Nanobody substitutions at the surface of a WYL domain-containing protein

The target is a WYL domain-containing protein from the Parcubacteria group, possibly a single domain of it: MPKTEHKIIEVLVAFMRNKVMPLSFSLNNKKYAVNKVNMTYATRIGRDKWYYFAVSSGDDNYKLGFDTENSLWFLEESYFNI

The starting binder is a nanobody of 125 residues: QVQLQESGGGLVQAGGSLRLSCAASGRTFSIYAMGWFRQAPGKEREFVATIIWSDGYTYYTDSVKGRFTISRDNAKNTVYLQMNSLKPDDTAVYYCAASDSDFFELEEPDSYDYWGQGTQVTVSS

Predicted starting complex, target first:
Amino acid sequence: MPKTEHKIIEVLVAFMRNKVMPLSFSLNNKKYAVNKVNMTYATRIGRDKWYYFAVSSGDDNYKLGFDTENSLWFLEESYFNI
Amino acid sequence: QVQLQESGGGLVQAGGSLRLSCAASGRTFSIYAMGWFRQAPGKEREFVATIIWSDGYTYYTDSVKGRFTISRDNAKNTVYLQMNSLKPDDTAVYYCAASDSDFFELEEPDSYDYWGQGTQVTVSS
Repeated sequence: MPKTEHKIIEVLVAFMRNKVMPLSFSLNNKKYAVNKVNMTYATRIGRDKWYYFAVSSGDDNYKLGFDTENSLWFLEESYFNI
Repeated sequence: QVQLQESGGGLVQAGGSLRLSCAASGRTFSIYAMGWFRQAPGKEREFVATIIWSDGYTYYTDSVKGRFTISRDNAKNTVYLQMNSLKPDDTAVYYCAASDSDFFELEEPDSYDYWGQGTQVTVSS
């Protein structure tokens, strides 16, 4: 069941050749390892460019957002596999 | 390969409504996003709306927010564009587009791999 979050998080990011790869994120002092980045897309919200990452962590899926203007990361959606 | 077929275009008076449909066939399991672009005579193709297939999240260009709604029917592999409060400036050929890339920019036509033939929408004053 999806849950809308939009909460600021910390993300460990690898910059490789021609891609940006979130490796883990932290929310409320809990660390979530990213098992796979399933999809990445970009869009503009107002004048600010945002990147979104659909990722898997454990048995669950998450949507991470990156606001390039403010250099802030967000947990946007959580999709729990029950 | 994926094939896209639009329908529902036509002539409508300003303030009216139209619903466009786009049916996808072929290897549809590889699609990450489907959406709509439009092109008026003498202008470049512009982004209208896209829906992300995995989570149903929707995105719109500013000029159509609050008037247009994109939706989907997963069972039919079909995307709809409900267009309300139509204005003469909405007159264009509307194209359905789909991306099978796991990285894309929503507003960029070049990020979409498959395109329909287009359907004409004409809004009279």

The site lies on the target's β-strands, centred on residues 38 to 44. The binder's CDR3 loop runs along this stretch, making backbone hydrogen bonds to target T40 and A42. CDR2 meets target M39, Y41, T43, K63 and Y79, while CDR1 rests against M39.

Numbering is sequential along each chain and follows no antibody scheme. Each variant is built from, and compared with, the best design so far, called the baseline. All structures and binding effects described here are computed, and none is measured.

1. The predicted binding call for Y32→E, I52→K and F104→L is a large loss. In the baseline, all three binder residues lie against target M39, and I52 and F104 also meet target Y41. The variant has no reliable modelled placement. Two new charges and a smaller side chain probably suit this hydrophobic patch poorly, though their effects cannot be separated.

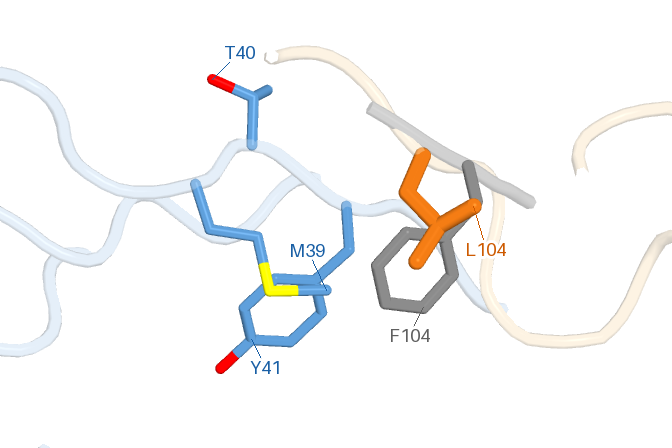
Binder F104→L beside target M39, T40 and Y41, with the old side chain gray, the new one orange and target residues blue. The close-ups each come from a single predicted structure, whose polar contacts are dashed; only those that persist from model to model count as bonds in the text.

2. With S54→P, Y57→W and L106→V, the binder is predicted to bind far less tightly. Binder S54 only grazes target M39, and Y57 grazes target K63 and E77, whereas L106 sits against target Y41 and T43. No dependable complex emerges afterward. Valine may fall short of leucine's reach, or proline and tryptophan may distort CDR2.

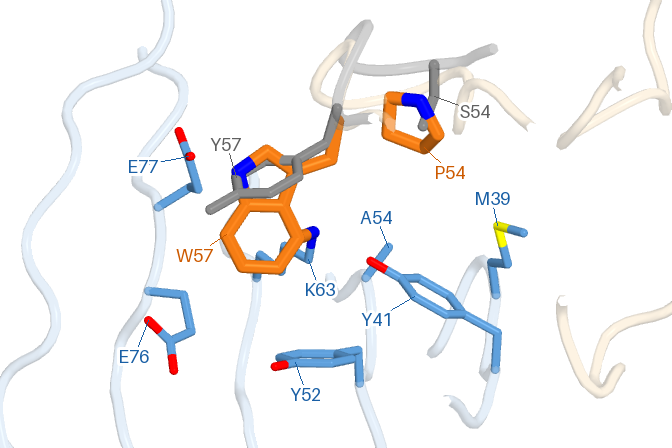
Binder Y57→W and S54→P, with target residues including M39, K63 and E77.

3. For T58→S, D102→N and F103→V, predicted affinity goes up, and all three enter the baseline. Binder N102 keeps the backbone hydrogen bond to target T40, adds a bond to the backbone of target N38, and settles against M39. Asparagine's amide can donate a hydrogen bond where aspartate's carboxylate cannot, which may contribute. Binder V103 only brushes target T40, giving up phenylalanine's packing with T40 and Y51, and position 58 makes no lasting contact either way. The gain cannot be assigned to one substitution.

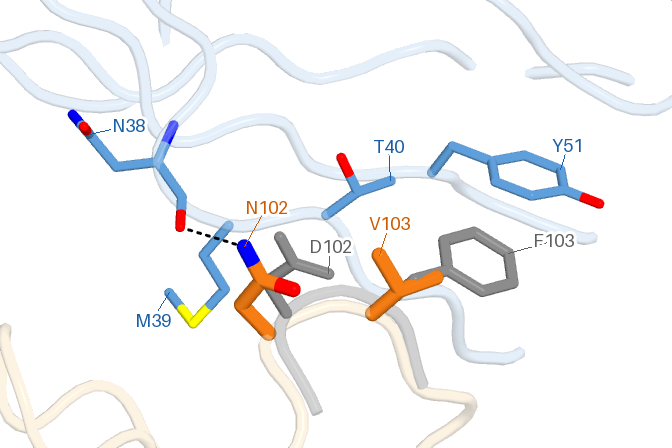
Binder D102→N and F103→V near target N38, M39, T40 and Y51.

4. The computed call for F29→S, Y32→N and S101→D is a loss of binding. Binder N32 still touches target M39, as tyrosine does, and positions 29 and 101 have no stable target contact before or after. Elsewhere, binder I52 loses target M39, and binder N102 loses its bond to target N38. This suggests that the substitutions shift neighbouring loops.

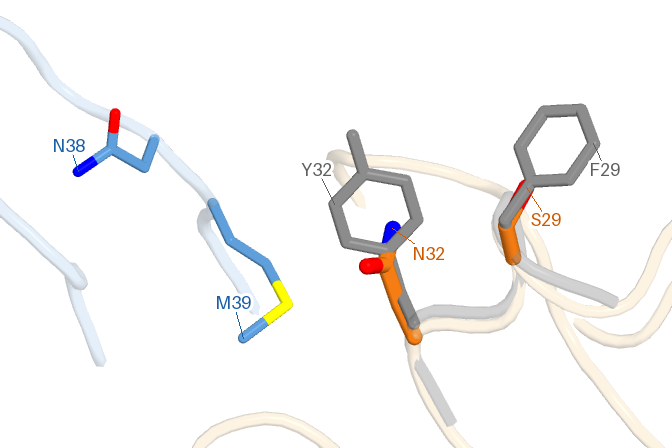
Binder Y32→N and F29→S, shown with target N38 and M39.

5. With Y32→W, L106→S and E107→M, the binder is expected to hold the target much more weakly. In the baseline, binder Y32 meets target M39, L106 covers target Y41 and T43, and E107 hydrogen-bonds to target T43 and the R44 backbone. The variant's position is uncertain. Serine offers little nonpolar surface and methionine cannot reproduce glutamate's polar bonds, so either could be costly, as could tryptophan's bulk.

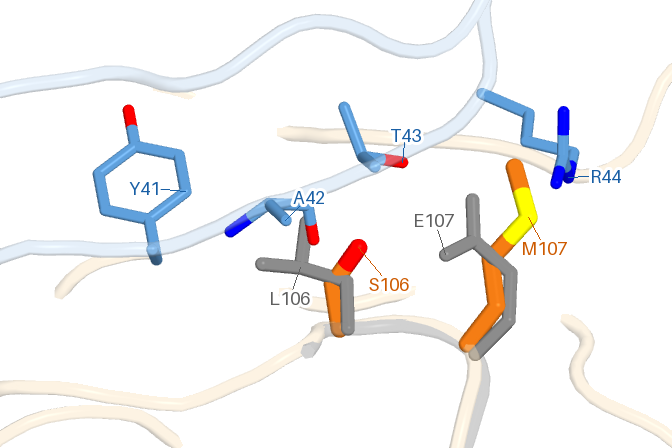
Binder L106→S and E107→M, laid onto the baseline pose beside target Y41, A42, T43 and R44.

6. For I52→R, F104→L and E107→P, predicted affinity drops steeply. Binder I52 and F104 share target M39 and Y41, while E107 bonds to target T43 and R44. The new contacts cannot be read with confidence. Arginine brings charge to a nonpolar patch, leucine removes an aromatic ring, and proline restricts the backbone, all plausible contributors.

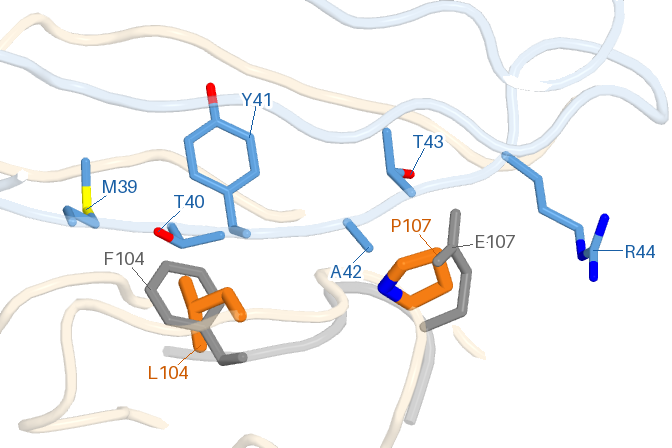
Binder F104→L and E107→P, superimposed on the baseline pose along target M39 through R44.

7. The modelled binding call for S54→R, D55→I and E105→I is a heavy loss. Binder S54 skims target M39, but D55 and E105 form salt bridges with target K63 and K49, respectively, and D55 also hydrogen-bonds to target Y79. The variant finds no convincing fit. Removing two negative charges while adding a positive one probably makes a poor match for these lysines.

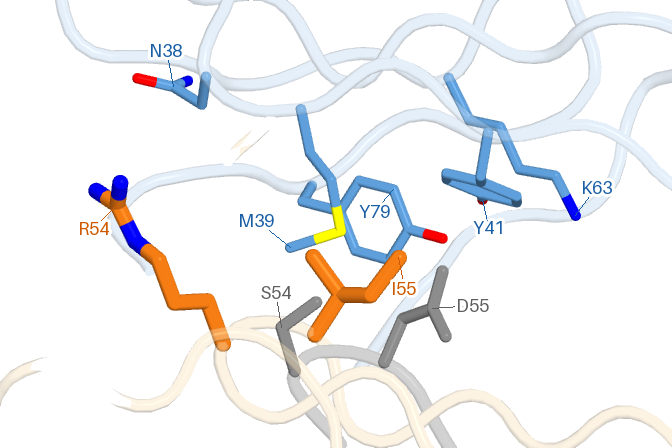
Binder D55→I and S54→R, with target residues including M39, K63 and Y79.

8. With I52→L, Y59→W and F104→L, the binder is predicted to bind much less tightly. Binder I52 and F104 press on target M39 and Y41, and binder Y59 hydrogen-bonds to target Y41 and K63. Although each substitution looks conservative, no trustworthy arrangement results. Hydrophobic character alone seems insufficient here, so side-chain shape or the tyrosine hydroxyl may also matter.

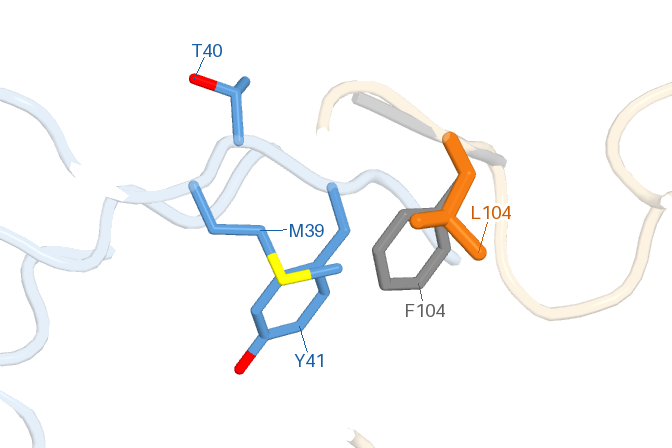
Binder F104→L next to target M39, T40 and Y41.

9. For E105→N alone, computed affinity goes down. In the baseline, binder E105 rests on target A42 and pairs with the charge of K49. The shorter, neutral asparagine hardly reaches either. Binder E107 also loses its hold on target T43, although binder Y59 gains contact with target Y52. The salt bridge may therefore both attract the target and steady this part of CDR3.

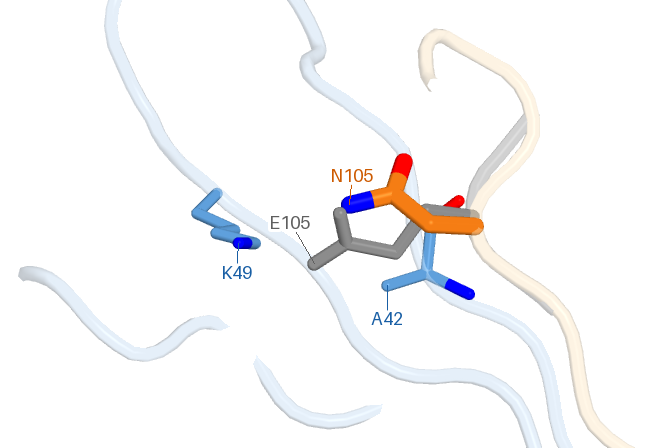
Binder E105→N with target A42 and K49.

10. The predicted call for Y57→Q, Y59→V and E105→Y is a large loss of binding. In the current baseline, binder Y57 hydrogen-bonds to target E77, Y59 bonds to target Y41 and K63, and E105 pairs with target K49. The variant cannot be placed reliably. Valine has no hydroxyl and tyrosine no negative charge, so several polar links probably disappear together.

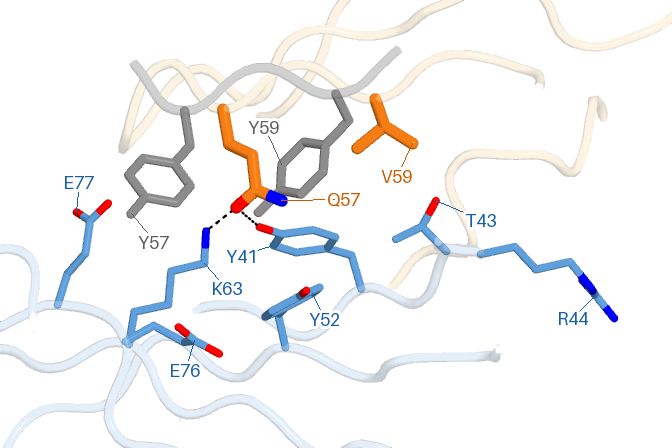
Binder Y57→Q and Y59→V, with target residues including Y41, T43, K63 and E77.

11. With Y32→D, I52→R and Y59→G, the binder is modelled as binding far more weakly. The original residues together cover target M39, Y41 and T43, and the contacts of their replacements remain unresolved. Burying charges beside methionine is likely to be unfavourable, and glycine leaves no side chain to supply tyrosine's packing or hydrogen bonds.

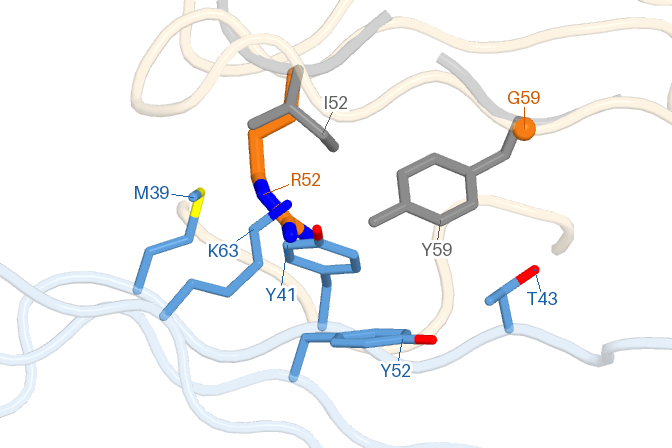
Binder Y59→G and I52→R, laid onto the baseline pose near target M39, Y41, T43, Y52 and K63.

12. For L106→F alone, predicted affinity falls sharply. Binder L106 fits against target Y41 and T43 while its backbone bonds to A42. With phenylalanine, no well-defined complex forms in the model. Both side chains are hydrophobic, so shape is the likely issue: a larger, rigid ring may keep the two backbones from pairing.

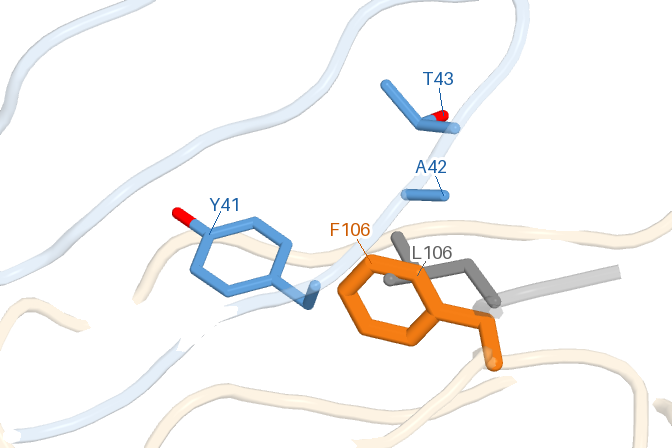
Binder L106→F beside target Y41, A42 and T43.

13. The computed binding call for E105→I alone is a large loss. Isoleucine gives up the salt bridge to target K49 and only grazes A42. New packing of binder Y59 on target Y52, and of binder E107 on target R44, does not compensate. Asparagine and isoleucine both remove the charge, which points to its importance. Isoleucine may fare worse because it is also nonpolar and branched near the backbone.

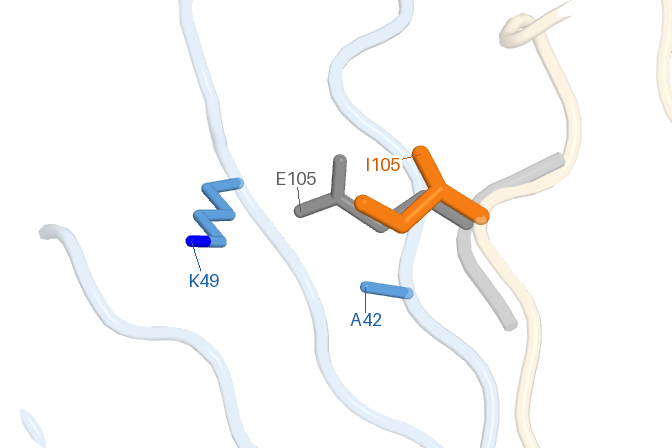
Binder E105→I with target A42 and K49.

14. With E107→Q, the binder is expected to bind far less tightly. Binder E107 lies against target T43 and hydrogen-bonds to it and to the R44 backbone. Glutamine is nearly the same size, yet the variant has no dependable placement. These bonds may need a charged carboxylate, in which both oxygens can act as acceptors.

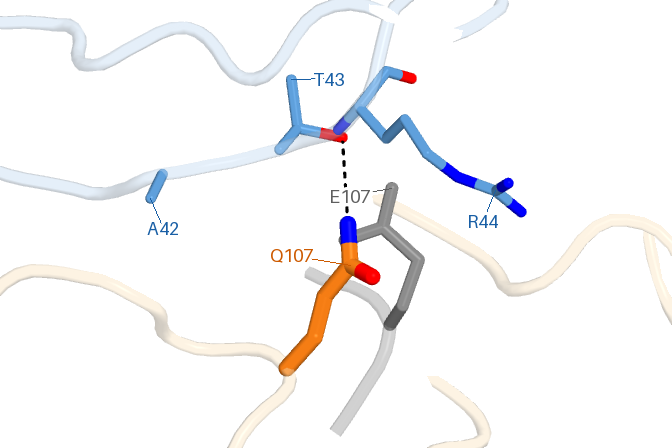
Binder E107→Q beside target A42, T43 and R44.

15. For V103→Q, modelled affinity goes far down. Binder V103 has only a glancing contact with target T40, and the variant's pose is uncertain, so the contacts do not explain the size of the loss. Both phenylalanine and valine support a modelled complex, which hints that the loop prefers a hydrophobic residue here.

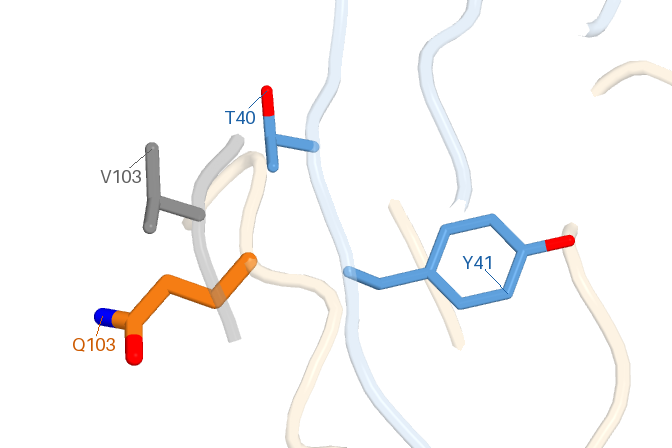
Binder V103→Q, superimposed on the baseline pose near target T40 and Y41.

16. The predicted binding call for S99→V is a gain, and the substitution joins the baseline. Neither serine nor valine at this binder position touches the target consistently, so direct contacts offer no explanation. Valine favours an extended backbone and may help hold CDR3 in a suitable shape, but this is an inference.

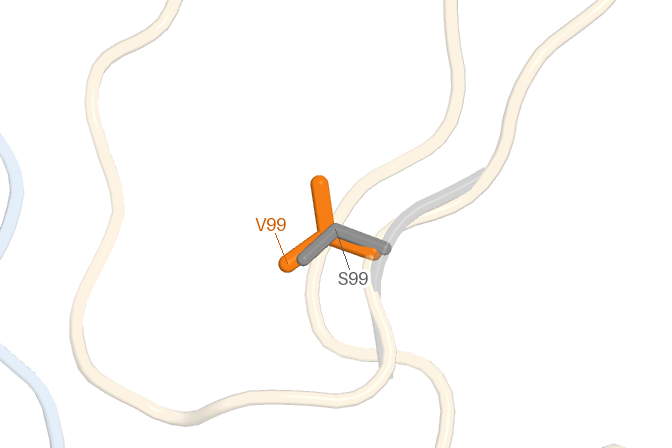
Binder S99→V, with no target residue close enough to be drawn.

17. With Y57→R, Y59→F and E107→Y, the binder is predicted to hold the target much less tightly. In this baseline, binder Y57 only skims target K63 and E77, while Y59 bonds to target Y41 and K63, and E107 to target T43 and R44. No reliable fit is found afterward. Losing the hydroxyl at 59 may matter, and losing the carboxylate at 107 echoes E107→Q.

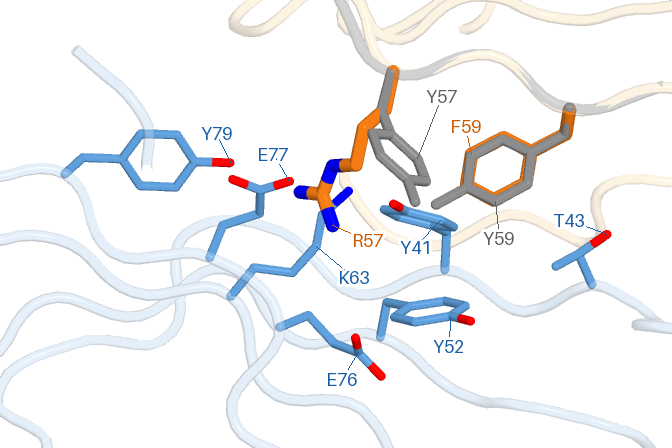
Binder Y59→F and Y57→R, laid onto the baseline pose with target residues including Y41, K63 and E77.

18. For S54→D, F104→I and L106→R, computed affinity drops a long way. Binder S54 lightly touches target M39, while F104 and L106 cover target M39, Y41 and T43 and pair with that strand's backbone. The variant's contacts are undetermined. Removing a ring and introducing a long, charged side chain could disrupt this close packing.

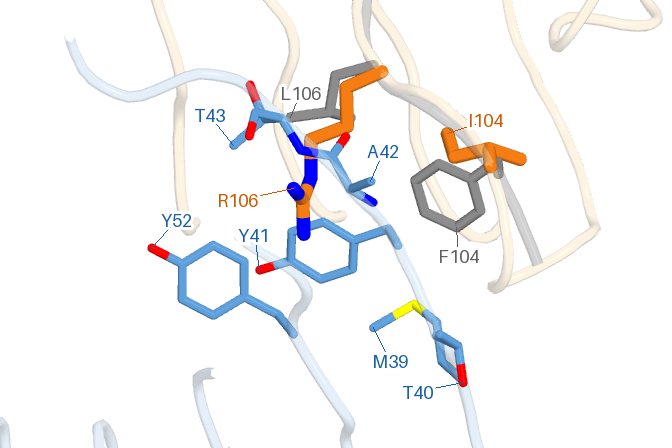
Binder F104→I and L106→R, superimposed on the baseline pose beside target M39 through T43 and Y52.

19. The modelled call for Y32→W, F104→L and E107→L is a large loss of binding. Binder Y32 and F104 both meet target M39, and E107 bonds to target T43 and R44. The variant settles into no credible pose. Leucine at 107 cannot make side-chain hydrogen bonds, and the other substitutions may spoil the fit around M39.

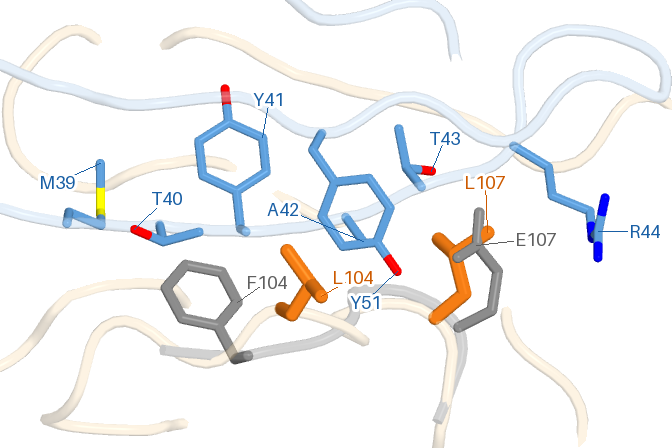
Binder F104→L and E107→L, laid onto the baseline pose with target M39 through R44 and Y51.

The best design overall carries T58→S, S99→V, D102→N and F103→V: QVQLQESGGGLVQAGGSLRLSCAASGRTFSIYAMGWFRQAPGKEREFVATIIWSDGYSYYTDSVKGRFTISRDNAKNTVYLQMNSLKPDDTAVYYCAAVDSNVFELEEPDSYDYWGQGTQVTVSS

It is predicted to bind far better than the starting nanobody, with moderate confidence in the modelled interface.

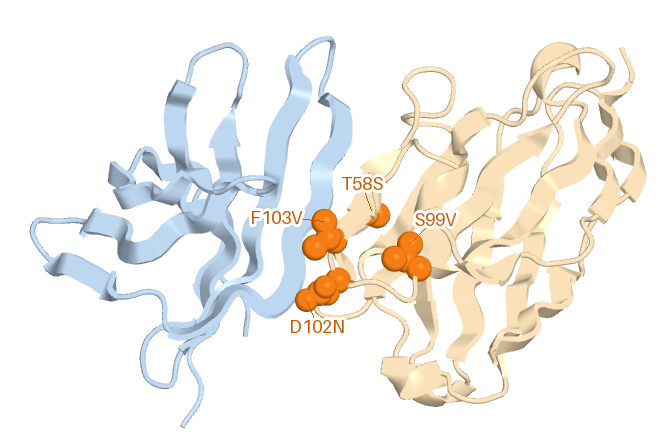
The whole final complex, with the target pale blue, the binder pale orange and side chains that differ from the start as orange spheres.

Against this target, the predictions favour a CDR3 whose backbone pairs with target T40 and A42 through binder positions 102, 104 and 106. Around that pairing, binder Y32, I52, F104 and L106 provide aromatic or aliphatic cover for target M39, Y41 and T43, and binder Y59 adds both a ring and hydrogen bonds. Among these, only the preference for leucine at 106 is tested alone. The others rest on combined substitutions.

The predictions also favour acidic side chains around this core: binder E105 for target K49, E107 for target T43 and the R44 backbone, and, on less direct evidence, D55 for target K63. Room for improvement appears beside the main contacts, with valine at binder position 99 and the combination of S58, N102 and V103. The changes to avoid are new charges against the target's M39 and Y41 patch, extra bulk at binder 106, glutamine at 103, and neutral replacements for either glutamate, even those that look conservative.